# Reading a minibinder's interface, swap by swap

The target is a pyridoxamine 5'-phosphate oxidase N-terminal domain-containing protein from the Parcubacteria group.

Target sequence: MDQSIIDQIIKAEARALASVGPHGVNVVPVSVVSVQNNQIHLYNFFMGKTVENFLAEPLVALACWKGLEGIQIKATAAYIEDGELFDAAKTEMLVRFPDRTLSGVIVLTPTHVYDISADKARAGKVIV

Starting binder: GEEDFPFEEFNLSGFSEDSPEFKEFYKALAAQQAAASKDGEPDPEAVEYHGRTLLNIAKELKSQ

Modelled complex:
């Protein structure tokens, strides 16, 4: 994953994850994110319908933006709720957010990245 | 600060900017954006643009 894409994910002012499935089309704001091994990790504290959606239909879209600049990442989503990755994430999240309990880690594997910046020459362009 | 907002899931299956669901989604995005800005300043142009963009993203995802 190109470093400029990683920066736009990490340094975004706002992010939202869109999913489709048994609960229809759902969108949820996302605040806590990391990028590891060319995958995007989202830390699930409160999502239910979104998880049920992507377990049924794994293709999701993550939008990340700052000001009028932004990207959309189409990805396949997997859900990890036990094992070493989860245990490490749960320990880290408990330190950062001691009043929250991590339900799982959402692991996004990007398939396409699109520019969604407010610029007619750029909006909808494939970046990778 | 960081992650001060509940992660509310918004059903946008109606694909309408006029729905109560989208208006609450817009407020959530605005709050998230303002909290991340240095001065706590809202950026309504950016929130409005990306809120509409997310509605279009949801439509495209549904149609796949």
């Amino acid at each position: 994953m190109d470093q400029s894409i990683i920066d736009q994910i990490i340094k975004a002012e706002a992010r939202a994850l869109a999913s489709v499935g048994p609960h229809g089309v759902n969108v949820v704001p996302v605040s806590v994110v990391s990028v590891q091994n060319n995958q995007i990790h989202l830390y699930n504290f409160f999502m239910g319908k979104t998880v049920e959606n992507f377990l049924a239909e794994p293709l999701v879209a993550l939008a990340c933006w700052k000001g009028l600049e932004g990207i959309q990442i189409k990805a396949t989503a997997a859900y990890i709720e036990d094992g070493e990755l989860f245990d490490a994430a749960k320990t880290e999240m408990l330190v950062r957010f001691p009043d929250r309990t991590l339900s799982g880690v959402i692991v996004l594997t990007p398939t396409h990245v699109y520019d969604i910046s407010a610029d007619k020459a750029r909006a909808g362009k494939v970046i990778v | 600060g960081e992650e001060d907002f509940p992660f509310e899931e918004f059903n946008l299956s109606g694909f309408s900017e006029d729905s109560p669901e989208f208006k609450e989604f817009y407020k959530a995005l605005a709050a998230q954006q303002a909290a991340a800005s240095k001065d706590g300043e809202p950026d309504p142009e950016a929130v409005e643009y990306h809120g509409r963009t997310l509605l279009n993203i949801a439509k495209e995802l549904k149609s796949q």

Every structure here is computed, and every verdict on binding is a prediction drawn from a modelled interface, not a measurement.

## The second helix and the flanking loops

Problem 1. The first round swaps Q to S at position 64, the binder's last residue, which only grazes target L59 and K74. Does a shorter side chain matter here?

Solution. Predicted binding is essentially unchanged, so the starting design remains the parent, the best so far and the base for the next swap. S64 still brushes target L59, and this tip probably contributes little.

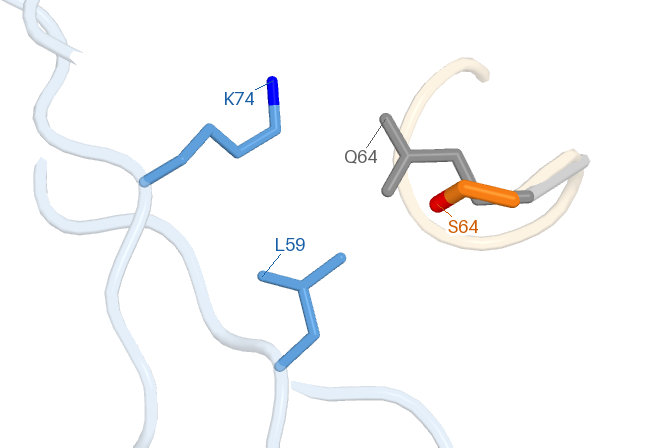
Q to S at position 64, with the old side chain gray, the new one orange, and target L59 and K74 blue. These views use one predicted model apiece and draw its polar contacts as dashes; only those that persist from model to model count as bonds in the text.

Problem 2. Binder F7 rests on target P29 and S31, while H50 lies against target W65 and hydrogen-bonds to the G67 backbone. What follows from F to Y at position 7 with H to F at position 50?

Solution. The pair is predicted to improve binding and joins the parent. F50 gives up the hydrogen bond but nestles among target W65, L68, E69, G70 and I116. Y7 makes only glancing contacts in this model, and binder A46 leaves target G67. Broader nonpolar burial at position 50 is a plausible reason, though neither swap is tested alone.

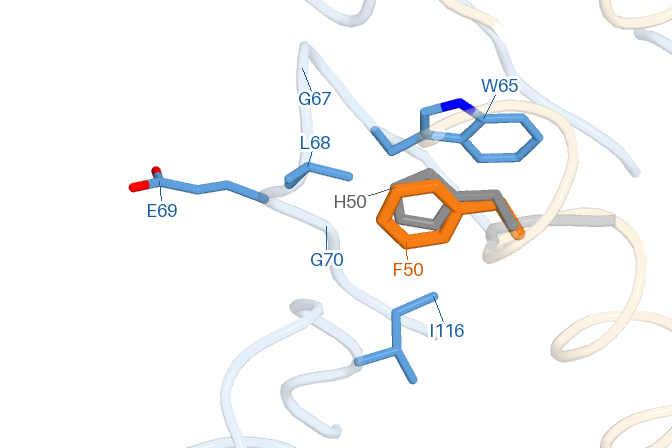
H to F at position 50, with target W65, G67, L68, E69, G70 and I116.

Problem 3. Now take N to M at position 11 and L to E at position 61. N11 skims target H23, V25 and N26, and L61 sits against target A18, V20, L59, V60 and K74. How does the design fare?

Solution. It is predicted to bind far more weakly, and the parent stays. The binder cannot be placed reliably, so there are no new contacts to read. A charge on a mostly nonpolar patch is the likely culprit, but M11 may share the blame.

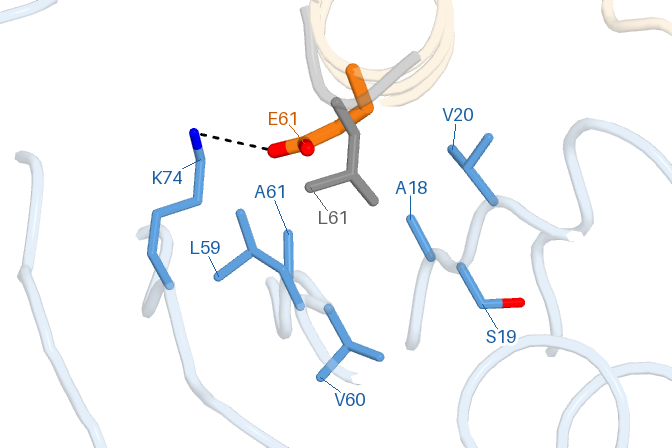
L to E at position 61, with target A18, V20, L59, V60 and K74.

Problem 4. Binder E8 lightly meets target V27, V28 and P29, and L54 leans on target A16, A63 and W65. What do E to K at position 8 and L to V at position 54 do?

Solution. Together they are expected to help, and both carry forward. K8 remains peripheral. V54 keeps target A16 and W65 and exchanges A63 for V27, while binder Y49 loses its packing against target I116. The smaller valine may fit more comfortably, but the contacts do not clearly explain the gain.

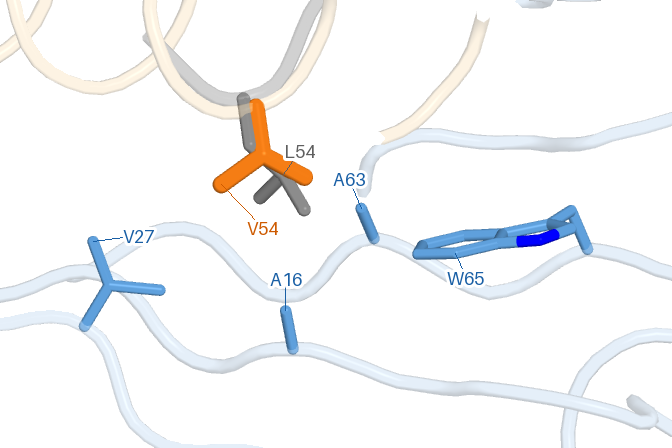
L to V at position 54, with target A16, V27, A63 and W65.

## The loop beside target residues 47 to 50

Problem 5. Binder E9 lies along target V28, M47 and K49, hydrogen-bonding to the backbone of G48, K49 and T50 and to the T50 side chain. Binder Q33 hardly reaches target E13. What about E to S at position 9 with Q to R at position 33?

Solution. This round is predicted to impair binding severely and is dropped. R33 forms a salt bridge with target E13 and binder Y49 regains its packing on target I116, but S9 bonds only to target N26. The lost glutamate network probably outweighs those gains.

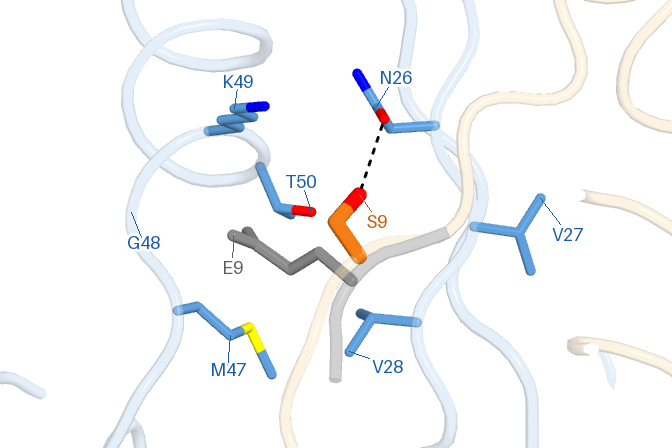
E to S at position 9, with target N26, V28 and M47 through T50.

Problem 6. In the parent's model, binder Y7 contacts target F46 and hydrogen-bonds to target R100, while E9 holds target G48 through T50. How do Y to F at position 7 and E to D at position 9 compare?

Solution. They are expected to hurt, so neither is kept. F7 meets target P29, S31 and F46 without the R100 bond. D9 preserves the hydrogen bonds but loses target V28 and M47. Either the shorter acid or the missing hydroxyl could be responsible.

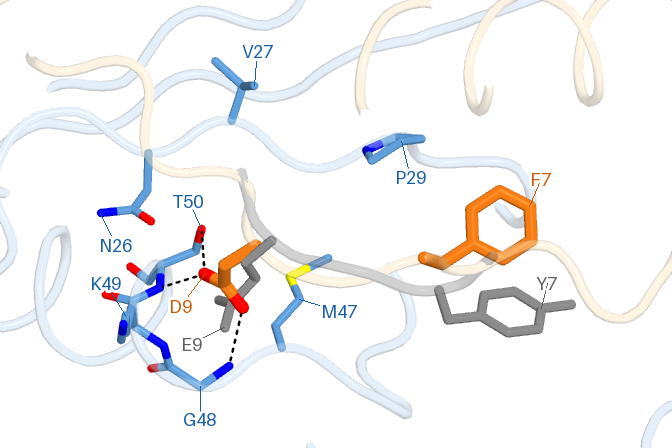
E to D at position 9 and Y to F at position 7, with target P29 and M47 through T50.

Problem 7. Binder E3 touches target S31, and N11 sits at the fringe of target H23, V25 and N26. What comes of E to W at position 3 plus N to W at position 11?

Solution. The swaps are predicted to diminish binding, and the parent stands. W11 settles against target H23, N26 and K49, but W3 finds no lasting partner. The added packing apparently fails to cover the pair's costs.

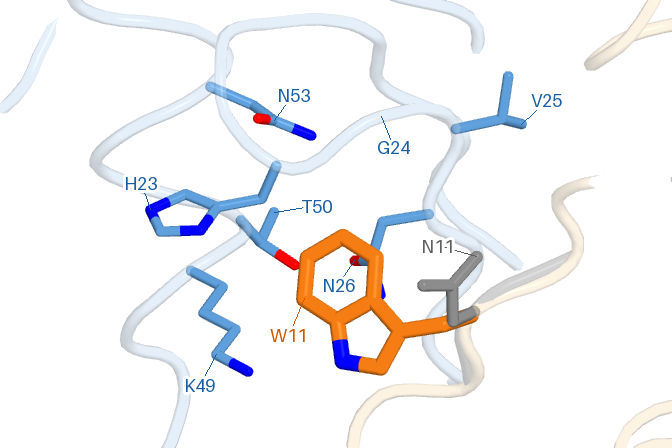
N to W at position 11, with target H23, V25, N26 and K49.

## The face of the second helix

Problem 8. Binder T53 rests against target I116. What happens with T to I at position 53 alone?

Solution. The design is predicted to bind more tightly and becomes the parent. I53 has the same partner, and replacing a hydroxyl with hydrocarbon likely suits that nonpolar neighbour. Elsewhere, binder D4 gains contact with target R100, binder L29 with target P29, and binder Q32 bonds to the target V30 backbone.

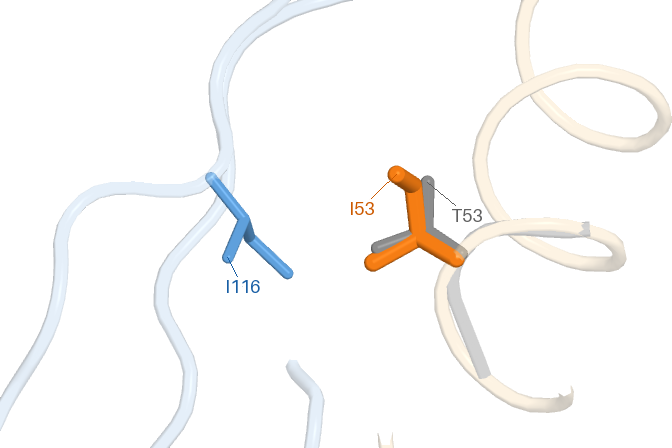
T to I at position 53, with target I116.

Problem 9. Consider A to E at position 46 and L to R at position 61. A46 adjoins target G67, and L61 covers target A18, S19, V20, L59 and V60. Which way does the prediction move?

Solution. The pair is expected to hurt badly and is set aside. E46 adds target L68. R61 bonds to the target L59 backbone but gives up A18, S19 and V60, and binder Y7, F25 and L29 all lose target P29. As in round 3, a charge at position 61 seems poorly suited, though again it has a companion swap.

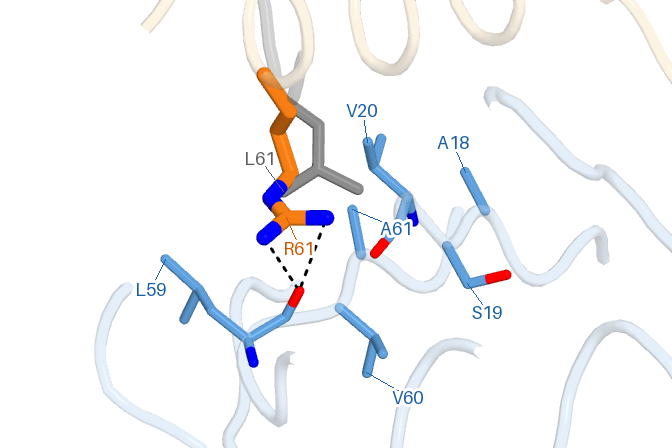
L to R at position 61, with target A18, S19, V20, L59 and V60.

## The binder's N-terminal stretch

Problem 10. Binder E9 bonds to target G48 through T50, and F15 lies on target V25. What is the effect of E to L at position 9 with F to Y at position 15?

Solution. Much weaker binding is predicted, and the parent is retained. L9 merely grazes target V28, and Y15 has no stable contact. Binder Q32 also loses its bond to target V30, and binder L61 slips off target V20. Leucine's side chain cannot accept hydrogen bonds, which probably explains part of the fall.

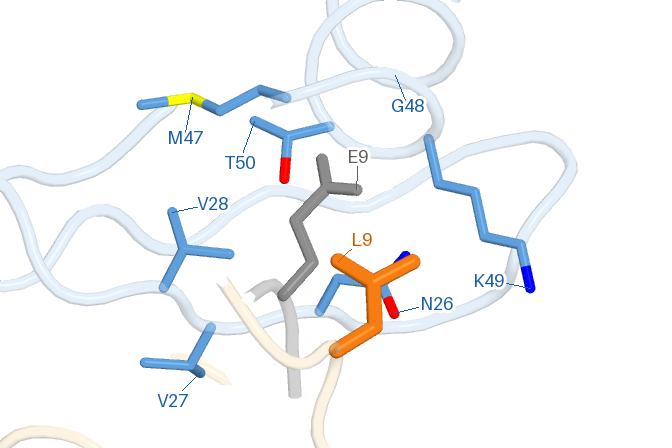
E to L at position 9, with target V28 and M47 through T50.

Problem 11. Binder G1 has no consistent contact with the target. Does G to N at position 1 alter anything?

Solution. Predicted binding stays about level, and the parent keeps glycine. N1 finds no steady partner either, suggesting a loose terminus.

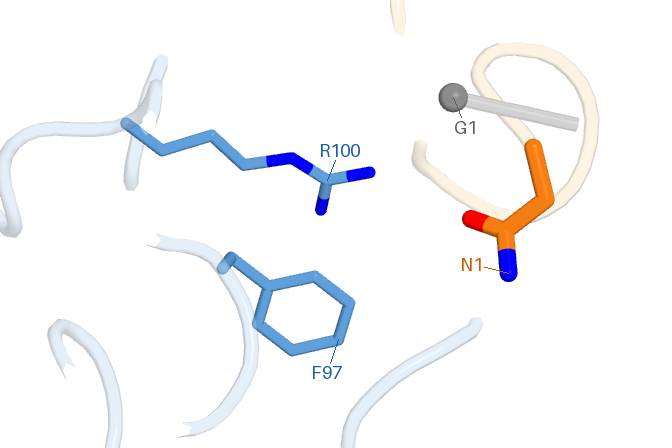
G to N at position 1, with target F97 and R100.

Problem 12. Binder D4 hydrogen-bonds to target S31, lies against F97, and engages R100 through a salt bridge and a backbone hydrogen bond. What does D to Q at position 4 do?

Solution. It is expected to make little difference and is not adopted. Q4 holds none of those contacts, so they do not explain the result. Perhaps such bonds on a flexible end gain little over bonds to water.

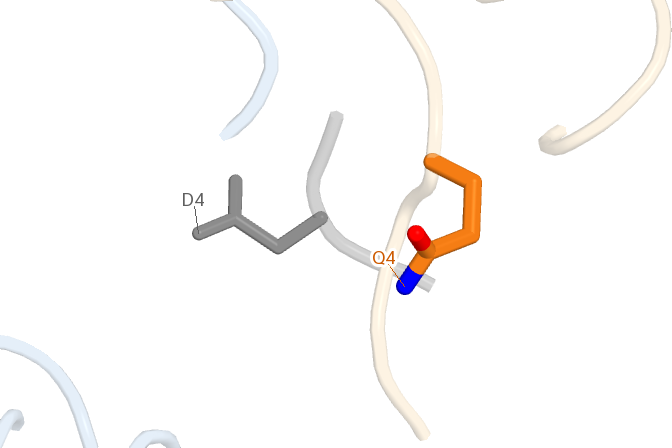
D to Q at position 4, with the old binder laid onto the new pose and no target residue near enough to draw.

Problem 13. This round combines E to A at position 9 with A to L at position 58. E9 has its network at target G48 through T50, while A58 scarcely reaches target A18, V20, V25 and V27. What is the net effect?

Solution. The combination is predicted to impair binding and is discarded. A9 loses the network, and binder S13 its bond to target V25, while L58 now presses on target A18, V25 and V27. That packing may soften the loss, but this round cannot separate the effects.

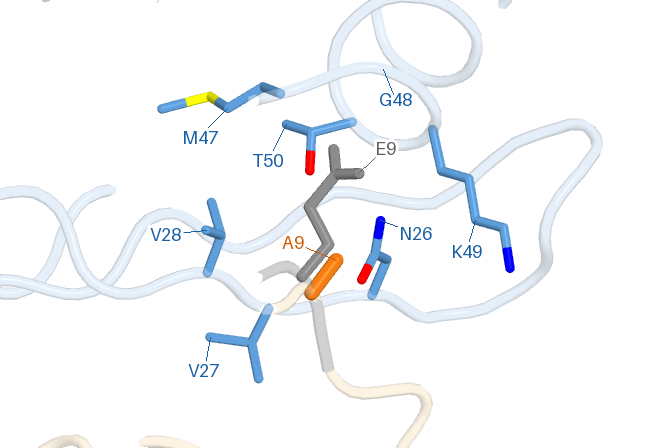
E to A at position 9, with target N26 through V28 and M47 through T50.

## The first helix and its neighbours

Problem 14. Binder F25 covers target A16, V27 and P29, and binder L29 meets target P29 and W65. How do F to H at position 25 and L to H at position 29 fare?

Solution. They are predicted to diminish binding sharply, leaving the parent in place. H25 only brushes target V27, while H29 contacts target A16 and W65. Binder Y7 gains a bond to target R100 as binder D4 loses its salt bridge there. Histidine is probably too polar for this greasy surface at one or both positions.

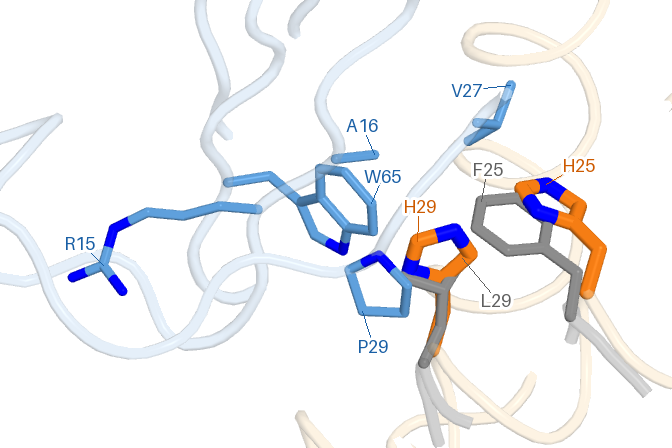
F to H at position 25 and L to H at position 29, with target A16, V27, P29 and W65.

Problem 15. Back in the binder's loop, E9 bonds to target G48, K49 and T50. What does E to I at position 9 do on its own?

Solution. The variant is predicted to bind far more weakly and goes no further. I9 touches target N26 and V28 with no hydrogen bonds, and binder S13 and Q33 lose their bonds to target V25 and E13, respectively. This swap isolates position 9 and supports the inference that a carboxylate facing the target's backbone NH groups anchors the loop.

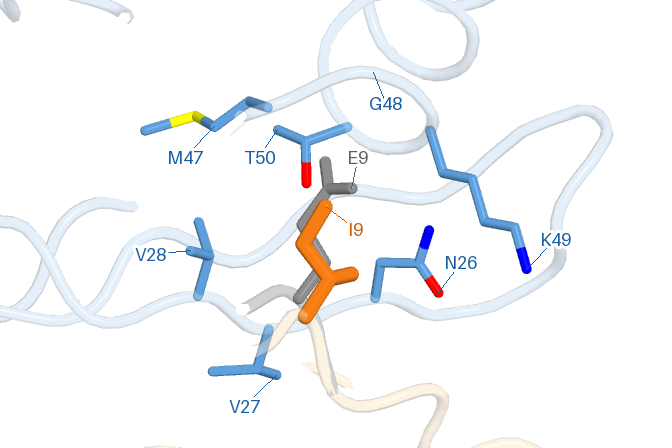
E to I at position 9, with target N26, V28 and M47 through T50.

Problem 16. Binder N11 makes faint contact with target H23, V25 and N26. What should we expect from N to D at position 11?

Solution. The prediction hardly moves, and the parent is unchanged. D11 skims target V25 and N26. Binder D4 loses its salt bridge to target R100, another hint that this bridge is dispensable.

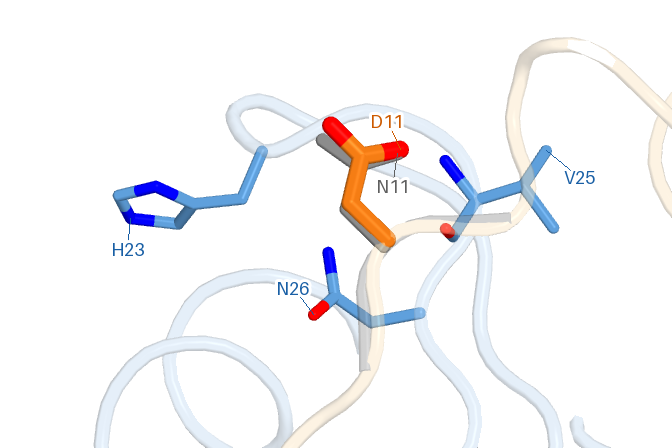
N to D at position 11, with target H23, V25 and N26.

Problem 17. Binder Q32 sits on target A14 and hydrogen-bonds to the backbone of R15 and V30, while S37 just reaches target E13. What follows from Q to F at position 32 and S to A at position 37?

Solution. These swaps are expected to hurt greatly, and both are dropped. F32 lies against target P29 and S31, and A37 still grazes target E13. The likeliest cost is the loss of glutamine's hydrogen bonds, which a phenyl ring cannot replace, although A37 is not ruled out.

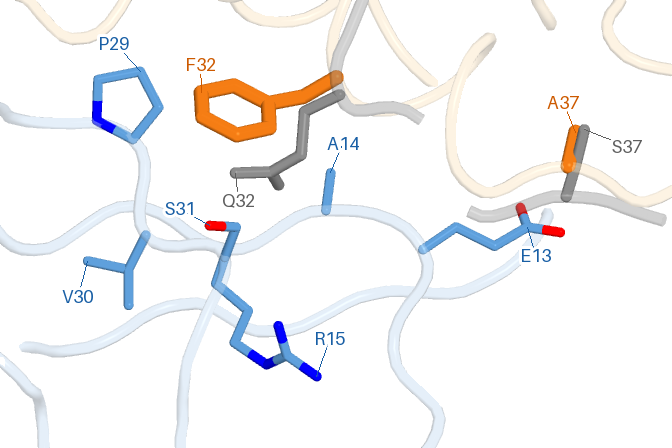
Q to F at position 32 and S to A at position 37, with target E13 through R15 and P29 through S31.

Problem 18. Take S to K at position 37 with K to R at position 62. S37 is at the edge of target E13, and K62 lies across target V20 and V25. How does the prediction respond?

Solution. Binding is predicted to weaken, so the parent holds. K37 contacts target E13 without a salt bridge, and R62 keeps the same partners. Binder L29 and A46 lose target P29 and G67, respectively, but the contacts offer no clear cause.

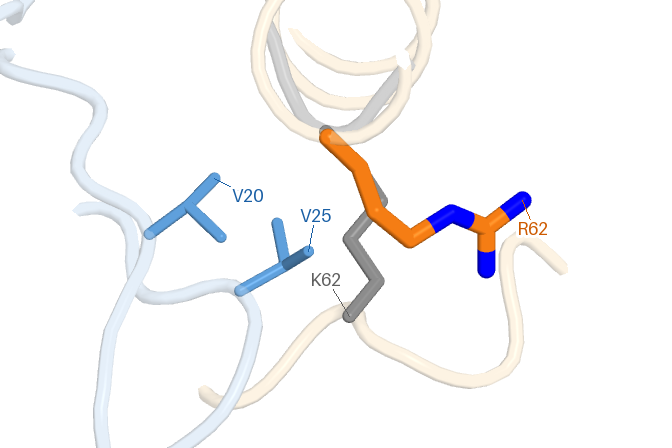
K to R at position 62, with target V20 and V25.

Problem 19. Binder F10 pairs backbone to backbone with target V27 and rests on target P29, while binder L29 touches target P29 and W65. What about F to I at position 10 with L to M at position 29?

Solution. The round is predicted to impair binding heavily and is not kept. I10 retains the backbone bond, but both it and binder F25 lose target P29. M29 keeps its partners and adds target A14. Losing aromatic packing around the proline may be the cause, though the swaps are not separated.

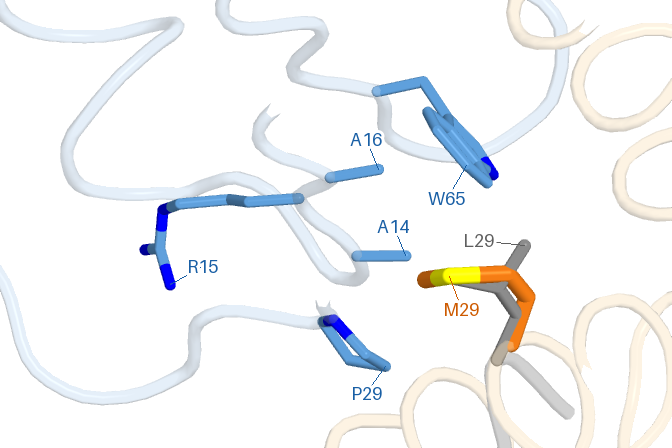
L to M at position 29, with target A14, P29 and W65.

## The interface as a whole

The best design is the parent from round 8, predicted to bind far more tightly than the start. It carries F to Y at position 7, E to K at position 8, H to F at position 50, T to I at position 53 and L to V at position 54.

Final binder: GEEDFPYKEFNLSGFSEDSPEFKEFYKALAAQQAAASKDGEPDPEAVEYFGRIVLNIAKELKSQ

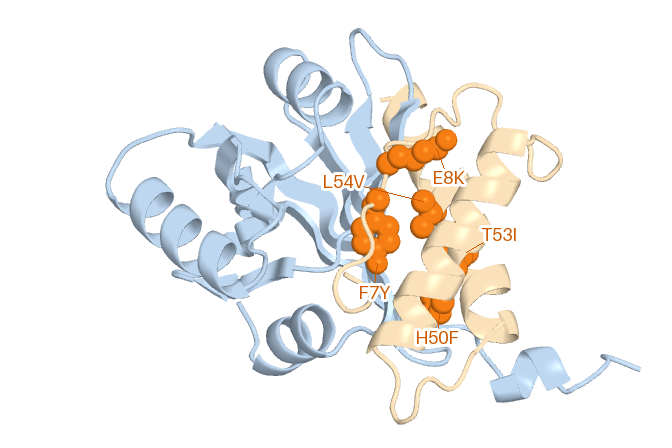
The final complex, with the target pale blue, the binder pale orange, and side chains that differ from the start as orange spheres.

What does this target want? Most clearly, the predictions favor glutamate at binder position 9, bonding to target G48 through T50. Every design that replaces it fares worse, even one with aspartate. They also favor glutamine at position 32, another partner for the target's backbone, though that evidence comes from a paired swap.

Around these polar anchors, the predictions favor nonpolar side chains. Isoleucine at position 53, against target I116, is the one gain traced to a single swap. Paired swaps support F50 and V54 beside target W65; F10, F25 and L29 around target P29; and L61 on the patch around target V20 and L59. Binder Y7 and K8 arrive with other swaps, so their own value is uncertain.

Binder positions 1, 4, 11 and 64 each tolerate the single swap tried. The predictions argue against charge at position 61, paired histidines at 25 and 29, and trading hydrogen bonds to the target's backbone for hydrophobic bulk.